Mutating a minibinder against an Orientia TPR protein

The target is TPR repeat-containing protein 08 from Orientia tsutsugamushi str. Gilliam.

Target sequence: MDNYSIGNRTISQQNLAPLLDMAAGIINDGSYRVVNANNGNQFVTQDATAYHNKGYVLSMYSEAIESCNLAIKYNPNCAEAYYRRGMILEKLGKHQEAVENLDIAIKYKPNFAENYLEKGISLVSLGQYSKAKENFNLAIKYMPNLIEEYKLTIKKLTEFENFTIAKDYEQKLQILKKYS

Starting binder: MSEEAENVEAFVLSALDLMIEKLRELKRRGLSDEELMKKARKIIEFADRSGIPHEKFVEVLQRIEDVVKS

Folding the sequences together gives this model.
């Protein structure tokens, strides 16, 4: 199995096509100089689809969930994968399933404030306000400057004109303030 | 290597590294500020959608800002 390099980054053959496809799709420039580390052969991709093997595409929620499922299959203790899957489920309106995933994320990373924040937001959607308050207090315990950090992030997102993301942050902050 | 292959966060961060380095390359090649900002917004949208921790998201925002405003 060959390894490849792009600039200073070494990429396994298994990850090459999905990584290139993701990067090219987002930046809208798929050309990369790729070196086969085993034999030194070089080529320049014209777009990621030339090297795509039905690999990973993060642009759709179903594919993002499958990526989390794969990560969990190979590392069942991967708190980040459960957190990410919970976030996607919340965006899909599947609030109970989001809470279940965030509970597992909390099990493996109990001092990560964002797990509690996102769980609290999902619990508000489920009408479980007492539990939401408990989780918001834990989020603030593990990240005491959470509100200030979110305000600064909103400012930067506004400067980049990422208005939808900024609004999402504002709504989370409003929910946190209302129910904590 | 196995972390990149098996860890969703590591894979996403590797993709973000590639995108930010490409953005830097495009700036050096003279891509306009308007086009750089459009690409920056898409990278930020990807980072947000990927669900990386807030601390990492802030680092990504800072790195992109450094490229665009350098």
């Amino acid at each position: 199995m060959d390894n490849y390099s792009i600039g200073n980054r070494t990429i396994s053959q298994q990850n090459l096509a999905p990584l290139l496809d993701m990067a090219a799709g987002i930046i809208n420039d798929g050309s990369y100089r790729v070196v086969n580390a085993n034999n030194g052969n070089q080529f320049v991709t014209q777009d990621a689809t030339a090297y795509h093997n039905k690999g990973y595409v993060l642009s759709m929620y179903s594919e993002a969930i499958e990526s989390c499922n794969l990560a969990i299959k190979y590392n069942p203790n991967c708190a980040e994968a459960y957190y990410r899957r919970g976030m996607i489920l919340e965006k899909l309106g599947k609030h109970q399933e989001a809470v279940e995933n965030l509970d597992i994320a909390i099990k493996y990373k109990p001092n990560f404030a964002e797990n509690y924040l996102e769980k609290g937001i999902s619990l508000v959607s489920l009408g479980q306000y007492s539990k939401a308050k408990e989780n918001f207090n834990l989020a603030i315990k593990y990240m005491p400057n959470l509100i200030e950090e979110y305000k600064l992030t909103i400012k930067k997102l506004t400067e980049f004109e990422n208005f939808t993301i900024a609004k999402d942050y504002e709504q989370k902050l409003q929910i946190l303030k209302k129910y904590s | 290597m196995s972390e990149e292959a098996e860890n969703v966060e590591a894979f996403v961060l590797s993709a973000l590294d590639l995108m930010i380095e490409k953005l830097r390359e495009l700036k050096r090649r003279g891509l306009s500020d308007e086009e750089l900002m459009k690409k920056a917004r898409k990278i930020i949208e990807f980072a947000d959608r990927s669900g990386i921790p807030h601390e990492k998201f802030v680092e990504v925002l800072q790195r992109i800002e450094d490229v665009v405003k350098s």

All structures and outcomes here come from computation, and none was measured in an experiment.

Trial 1. What do V8L and M37Q do to the starting binder, our first parent (the best design so far)?

Prediction: Computed binding stays about the same, so neither mutation is kept. The pose shifts, and position 8, in binder helix 1, trades target S67 and R84 for L16. In helix 2, glutamine keeps methionine's contact with target F160 and adds a hydrogen bond to the E159 backbone, without evident benefit.

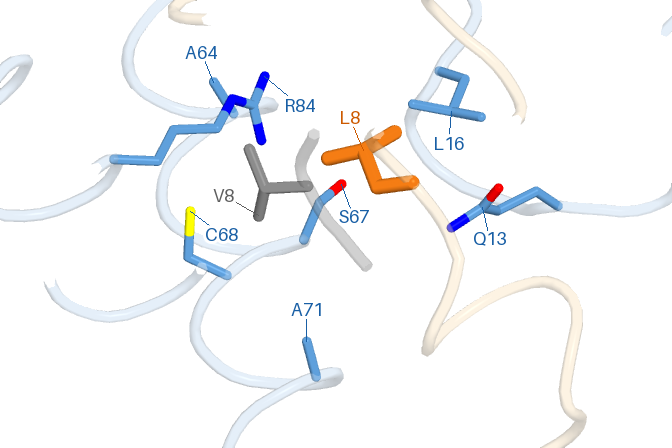
V8L near target L16, S67 and R84, with the old side chain in gray, the new one in orange and target residues in blue. Each close-up shows one of several predicted models, with close polar atoms joined by dashes; the description keeps to bonds found in a majority of the models.

Trial 2. How does the parent respond to M1Y and F46L?

Prediction: Binding is essentially unchanged. Neither residue at the binder's N-terminus makes lasting contact. In helix 2, phenylalanine lies against target M22 and I26, whereas leucine, in a shifted pose, meets L19, M22 and A23. This hydrophobic surface seems to accept either side chain.

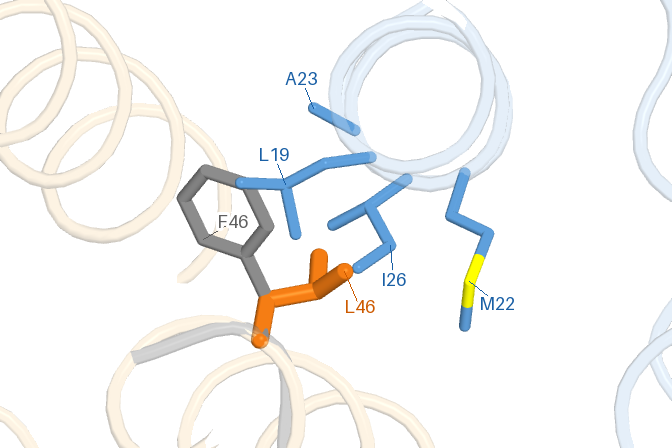
F46L with target L19, M22, A23 and I26, the old binder overlaid on the new pose.

Trial 3. What follows from M1I, E9L and E65R?

Prediction: Computed binding goes down, and the parent stays. Binder positions 1 and 9 only graze the target after mutation. In helix 3, E65 forms a salt bridge with target K156 but sits near the negative E159; arginine reverses this, pairing with E159 while lying against K156. Losing the lysine pairing may be costly, but with a shifted pose and other mutations present, the cause is uncertain.

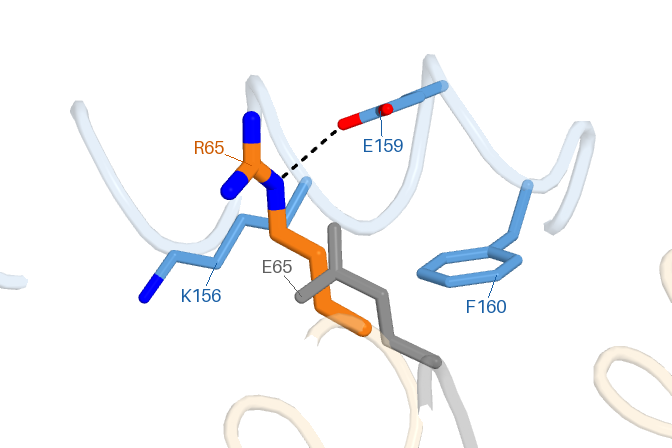
E65R beside target K156, E159 and F160.

Trial 4. What happens with S14W, D17I and G51E together?

Prediction: Binding is about level with the parent's. The pose moves, and in binder helix 1, position 14 loses target L19 while position 17 loses its salt bridge with R9. In the loop after helix 2, glutamate reaches where glycine hardly could, resting against target R84 and pairing with K91. These gains and losses may cancel.

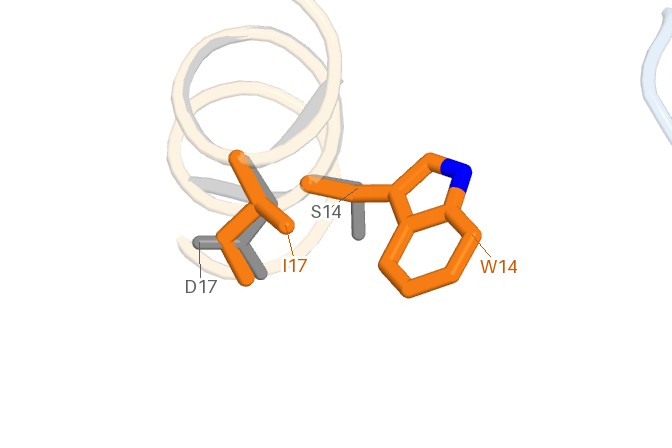
S14W and D17I, with the old binder overlaid on the new pose and no target residue near enough to draw.

Trial 5. What is the effect of two aromatic mutations, A15F and L61Y?

Prediction: The complex is about as stable as before. In helix 1, alanine only brushes target L19 and M22, while phenylalanine reaches I6 and A23 in a shifted pose. In helix 3, tyrosine keeps leucine's contact with target K156, loses L157 and hydrogen-bonds to T153. The added bulk brings no net gain.

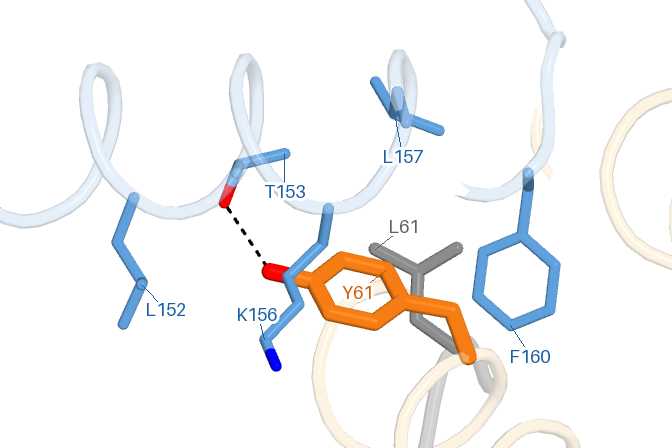
L61Y among target T153, K156, L157 and F160.

Trial 6. How do A15L and R49Q compare with the parent?

Prediction: Computed binding hardly moves. Leucine at binder position 15 touches target A23, as phenylalanine did. In helix 2, glutamine replaces arginine's faint contact with target Y61 by one with M60. Binder F11 changes partners again as the pose shifts, suggesting that helix 1 has several comparable placements.

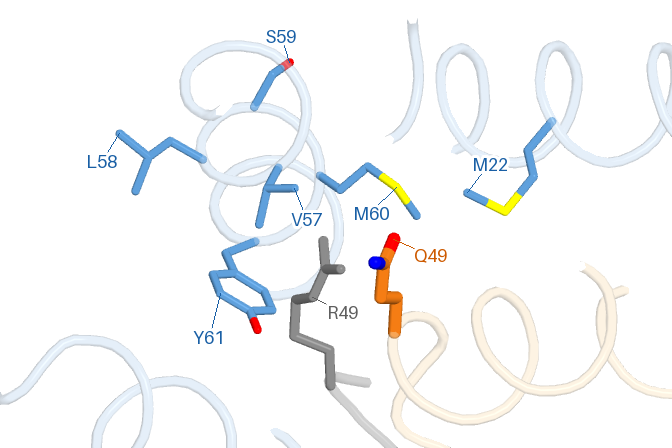
R49Q near target M60 and Y61.

Trial 7. What comes of E4G and L18F, both in helix 1?

Prediction: Binding is neither clearly stronger nor weaker. Binder position 4 goes from no lasting contact to glancing ones. Leucine at 18 touches target I6, R9 and L19, but phenylalanine only skims L20, and binder D17 loses its salt bridge with target R9 in the new pose. These contacts appear dispensable.

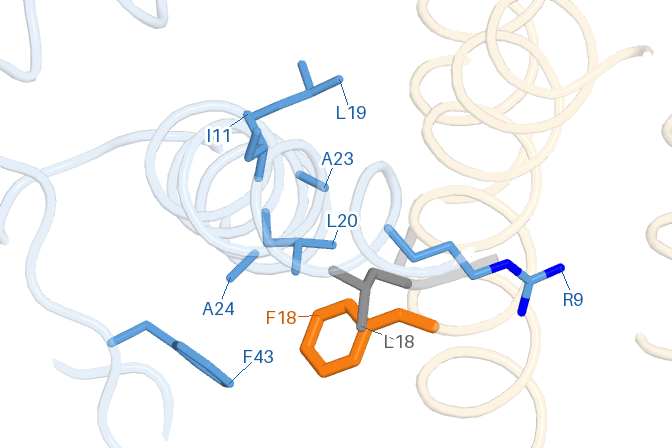
L18F with target R9, L19 and L20.

Trial 8. What do E6M, I44K and P53F do?

Prediction: They greatly destabilize the complex and are discarded. No reliable pose emerges, so only the old contacts can guide us. Binder E6, in helix 1, scarcely meets target A71, but I44, in helix 2, rests on target F160 and N162, and the loop residue P53 rests on target F112. Lysine may bring charge into a hydrophobic contact, or losing the rigid proline may reshape the loop before helix 3. The trial cannot separate these possibilities.

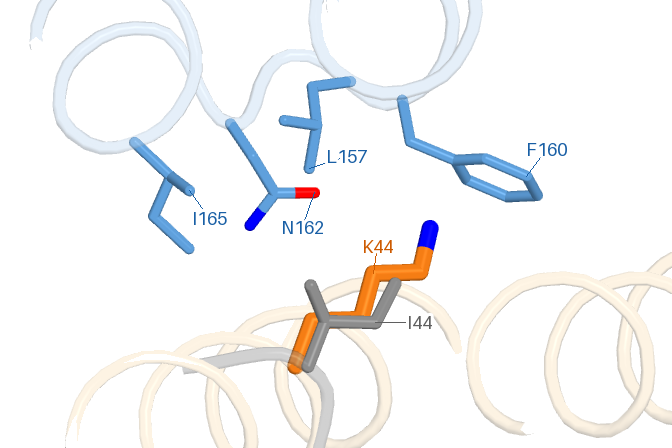
I44K with target L157, F160, N162 and I165.

Trial 9. What about M1H with E6L?

Prediction: Binding remains much like the parent's. Histidine at the binder's N-terminus stays clear of the target, as methionine does. Leucine at 6 exchanges a marginal contact with target A71 for hydrophobic packing against L70, which apparently adds little.

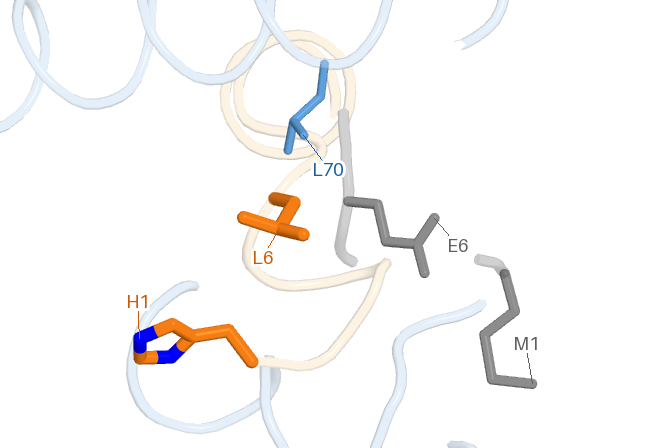
E6L and M1H with target L70, the old binder overlaid on the new pose.

Trial 10. How does the design fare with E4H, M19Y and M37W?

Prediction: There is no real change in computed binding. Binder position 4 remains out of contact. In helix 1, tyrosine keeps methionine's contacts with target M22, A23 and I26 and adds a hydrogen bond to the L19 backbone. Tryptophan at 37 still meets target F160. Both sites seem to have room for rings without needing them.

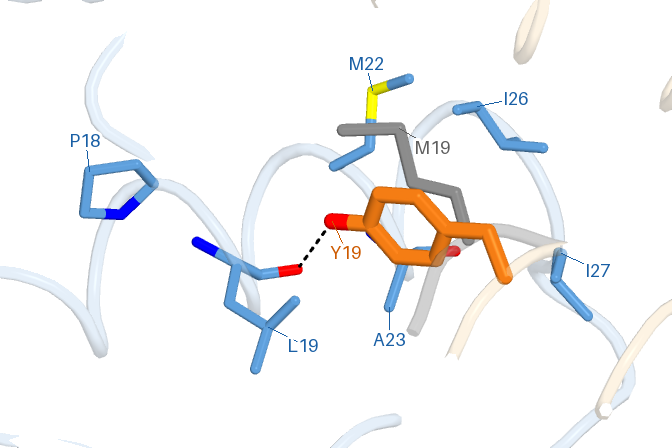
M19Y against target L19, M22, A23 and I26.

Trial 11. What changes with E6F and M19I?

Prediction: The complex is neither stabilized nor destabilized appreciably. Phenylalanine at binder position 6 lies on target A71 and Y74, where glutamate hardly reached. Isoleucine at 19 keeps target A23 but trades M22 and I26 for I27, so this stretch of target helix appears to tolerate several hydrophobic shapes.

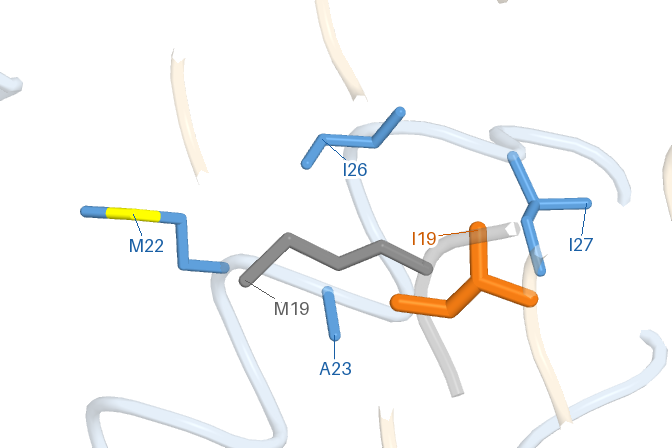
M19I beside target M22, A23, I26 and I27.

Trial 12. What results from E4V and I44V?

Prediction: Binding is about the same, so the starting binder is still the parent. Valine gives binder position 4 a contact with target Y74. At 44, valine retains isoleucine's contacts with target F160 and N162. A smaller hydrophobic residue seems sufficient, which fits, but does not prove, the idea that charge was the trouble with I44K.

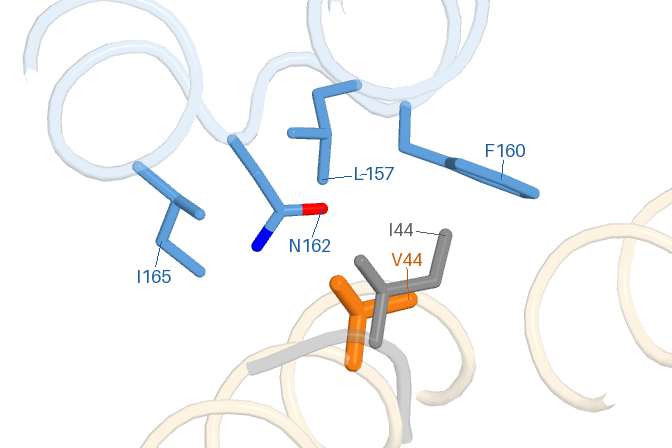
I44V near target F160, N162 and I165.

Trial 13. What do M1L and G51F do to the complex?

Prediction: Computed binding goes up, and this design becomes the parent. The pose shifts, and the binder's previously free N-terminal residue touches target M1. At loop position 51, glycine only grazes target Y83 and R84, whereas phenylalanine nestles among Y61, R84, M87, I88 and K91. The ring probably fills an empty site lined by hydrophobic residues and the carbon chains of arginine and lysine. Glutamate reached this area in trial 4 without a net gain. G51F is the likelier contributor, although it is not tested alone.

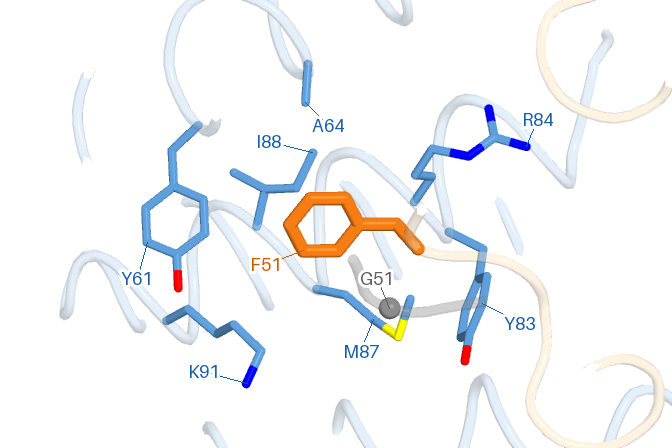
G51F among target Y61, R84, M87, I88 and K91.

Trial 14. Starting from this parent, what do E4D, K22L and H54F do?

Prediction: Binding is stronger, and all three mutations are carried forward. Binder position 4 is out of contact before and after. In helix 1, leucine at 22 gives up lysine's salt bridge with target D29 and settles on A23 and I27 as the pose shifts. In helix 3, phenylalanine at 54 loses histidine's hydrogen bonds to target E149 and Y169. It keeps the backbone hydrogen bond to E114 and the packing against Y150, T153 and Y169, and also reaches M143 and L146. Hydrophobic burial may outweigh the lost polar bonds, though the credit cannot be divided.

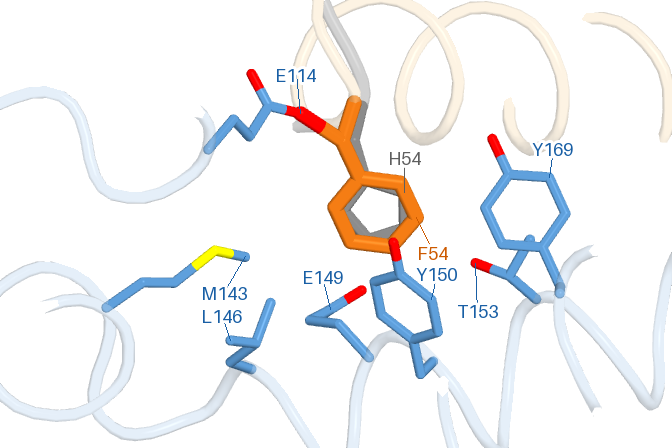
H54F surrounded by target E114, M143, L146, E149, Y150, T153 and Y169.

Trial 15. How does the updated parent respond to F11Q and V58S?

Prediction: Computed binding holds roughly steady, and neither mutation is kept. In helix 1, glutamine loses phenylalanine's contacts with target L19 and M22. In helix 3, serine, like valine, only brushes target E149 and T153. Binder F11 may be a weak anchor, or new contacts, such as binder L61 and V68 against target F160, may compensate.

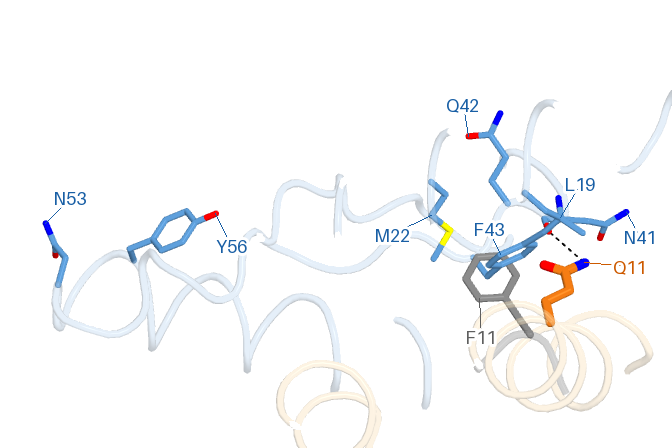
F11Q near target L19 and M22.

Trial 16. What happens with D4W and R41W?

Prediction: Binding is comparable, and the parent is retained. Tryptophan brings binder position 4 onto target L70 and A71. In helix 2, tryptophan at 41 loses arginine's salt bridge with target E161 and its contacts with F160, but hydrogen-bonds to the E161 backbone and stays against N162. That salt bridge appears replaceable here.

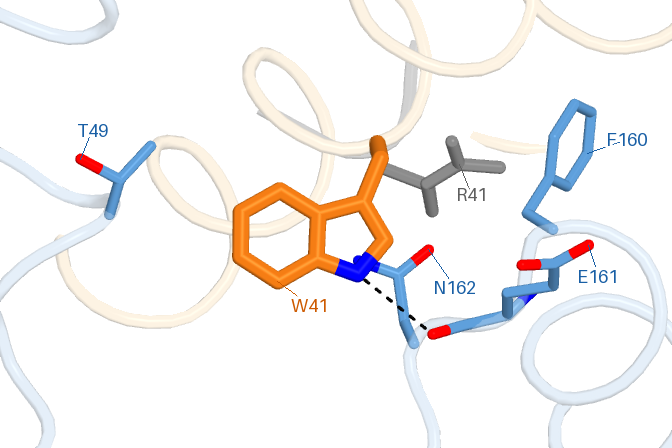
R41W beside target F160, E161 and N162.

The best design overall comes from trial 14. It carries M1L, E4D, K22L, G51F and H54F, and its predicted binding is far stronger than the starting binder's, with a confidently modelled interface.

Final binder: LSEDAENVEAFVLSALDLMIELLRELKRRGLSDEELMKKARKIIEFADRSFIPFEKFVEVLQRIEDVVKS

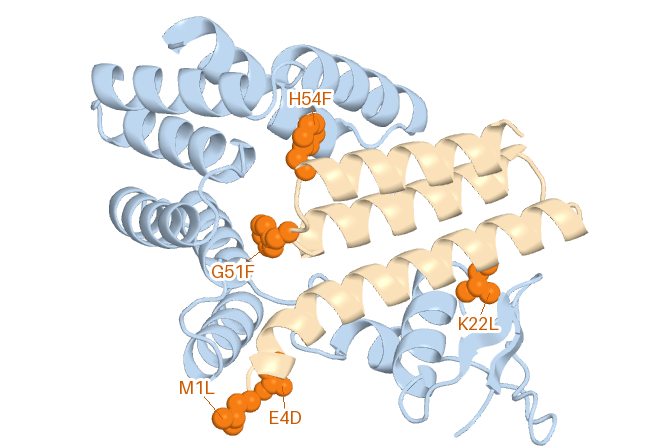
The final complex, with the target in pale blue, the binder in pale orange and side chains that differ from the start as orange spheres.

For this target, the predictions favor hydrophobic side chains that fill sites between its helices. The best candidates are phenylalanine at binder position 51, against target Y61, R84, M87 and I88, and at 54, against target M143, L146, Y150 and Y169. Leucine at binder position 22 joins L18, M19, I43 and F46 over the target helix running from L19 to I27. Each of these mutations arrived with others, so its individual value is inferred.

The models also keep binder M37, A40, I44 and I64 around target F160, with binder F57 and L61 on neighboring L157. These positions are mostly best left hydrophobic, although glutamine is tolerated at 37. Binder E65 and K69 complement the charges of target K156 and E159.

The predictions argue against combining lysine at binder position 44 with loss of P53, and suggest caution over reversing the charge at 65. They offer little reward for extra bulk at 4, 6 or 15, where new contacts leave computed binding about where it was.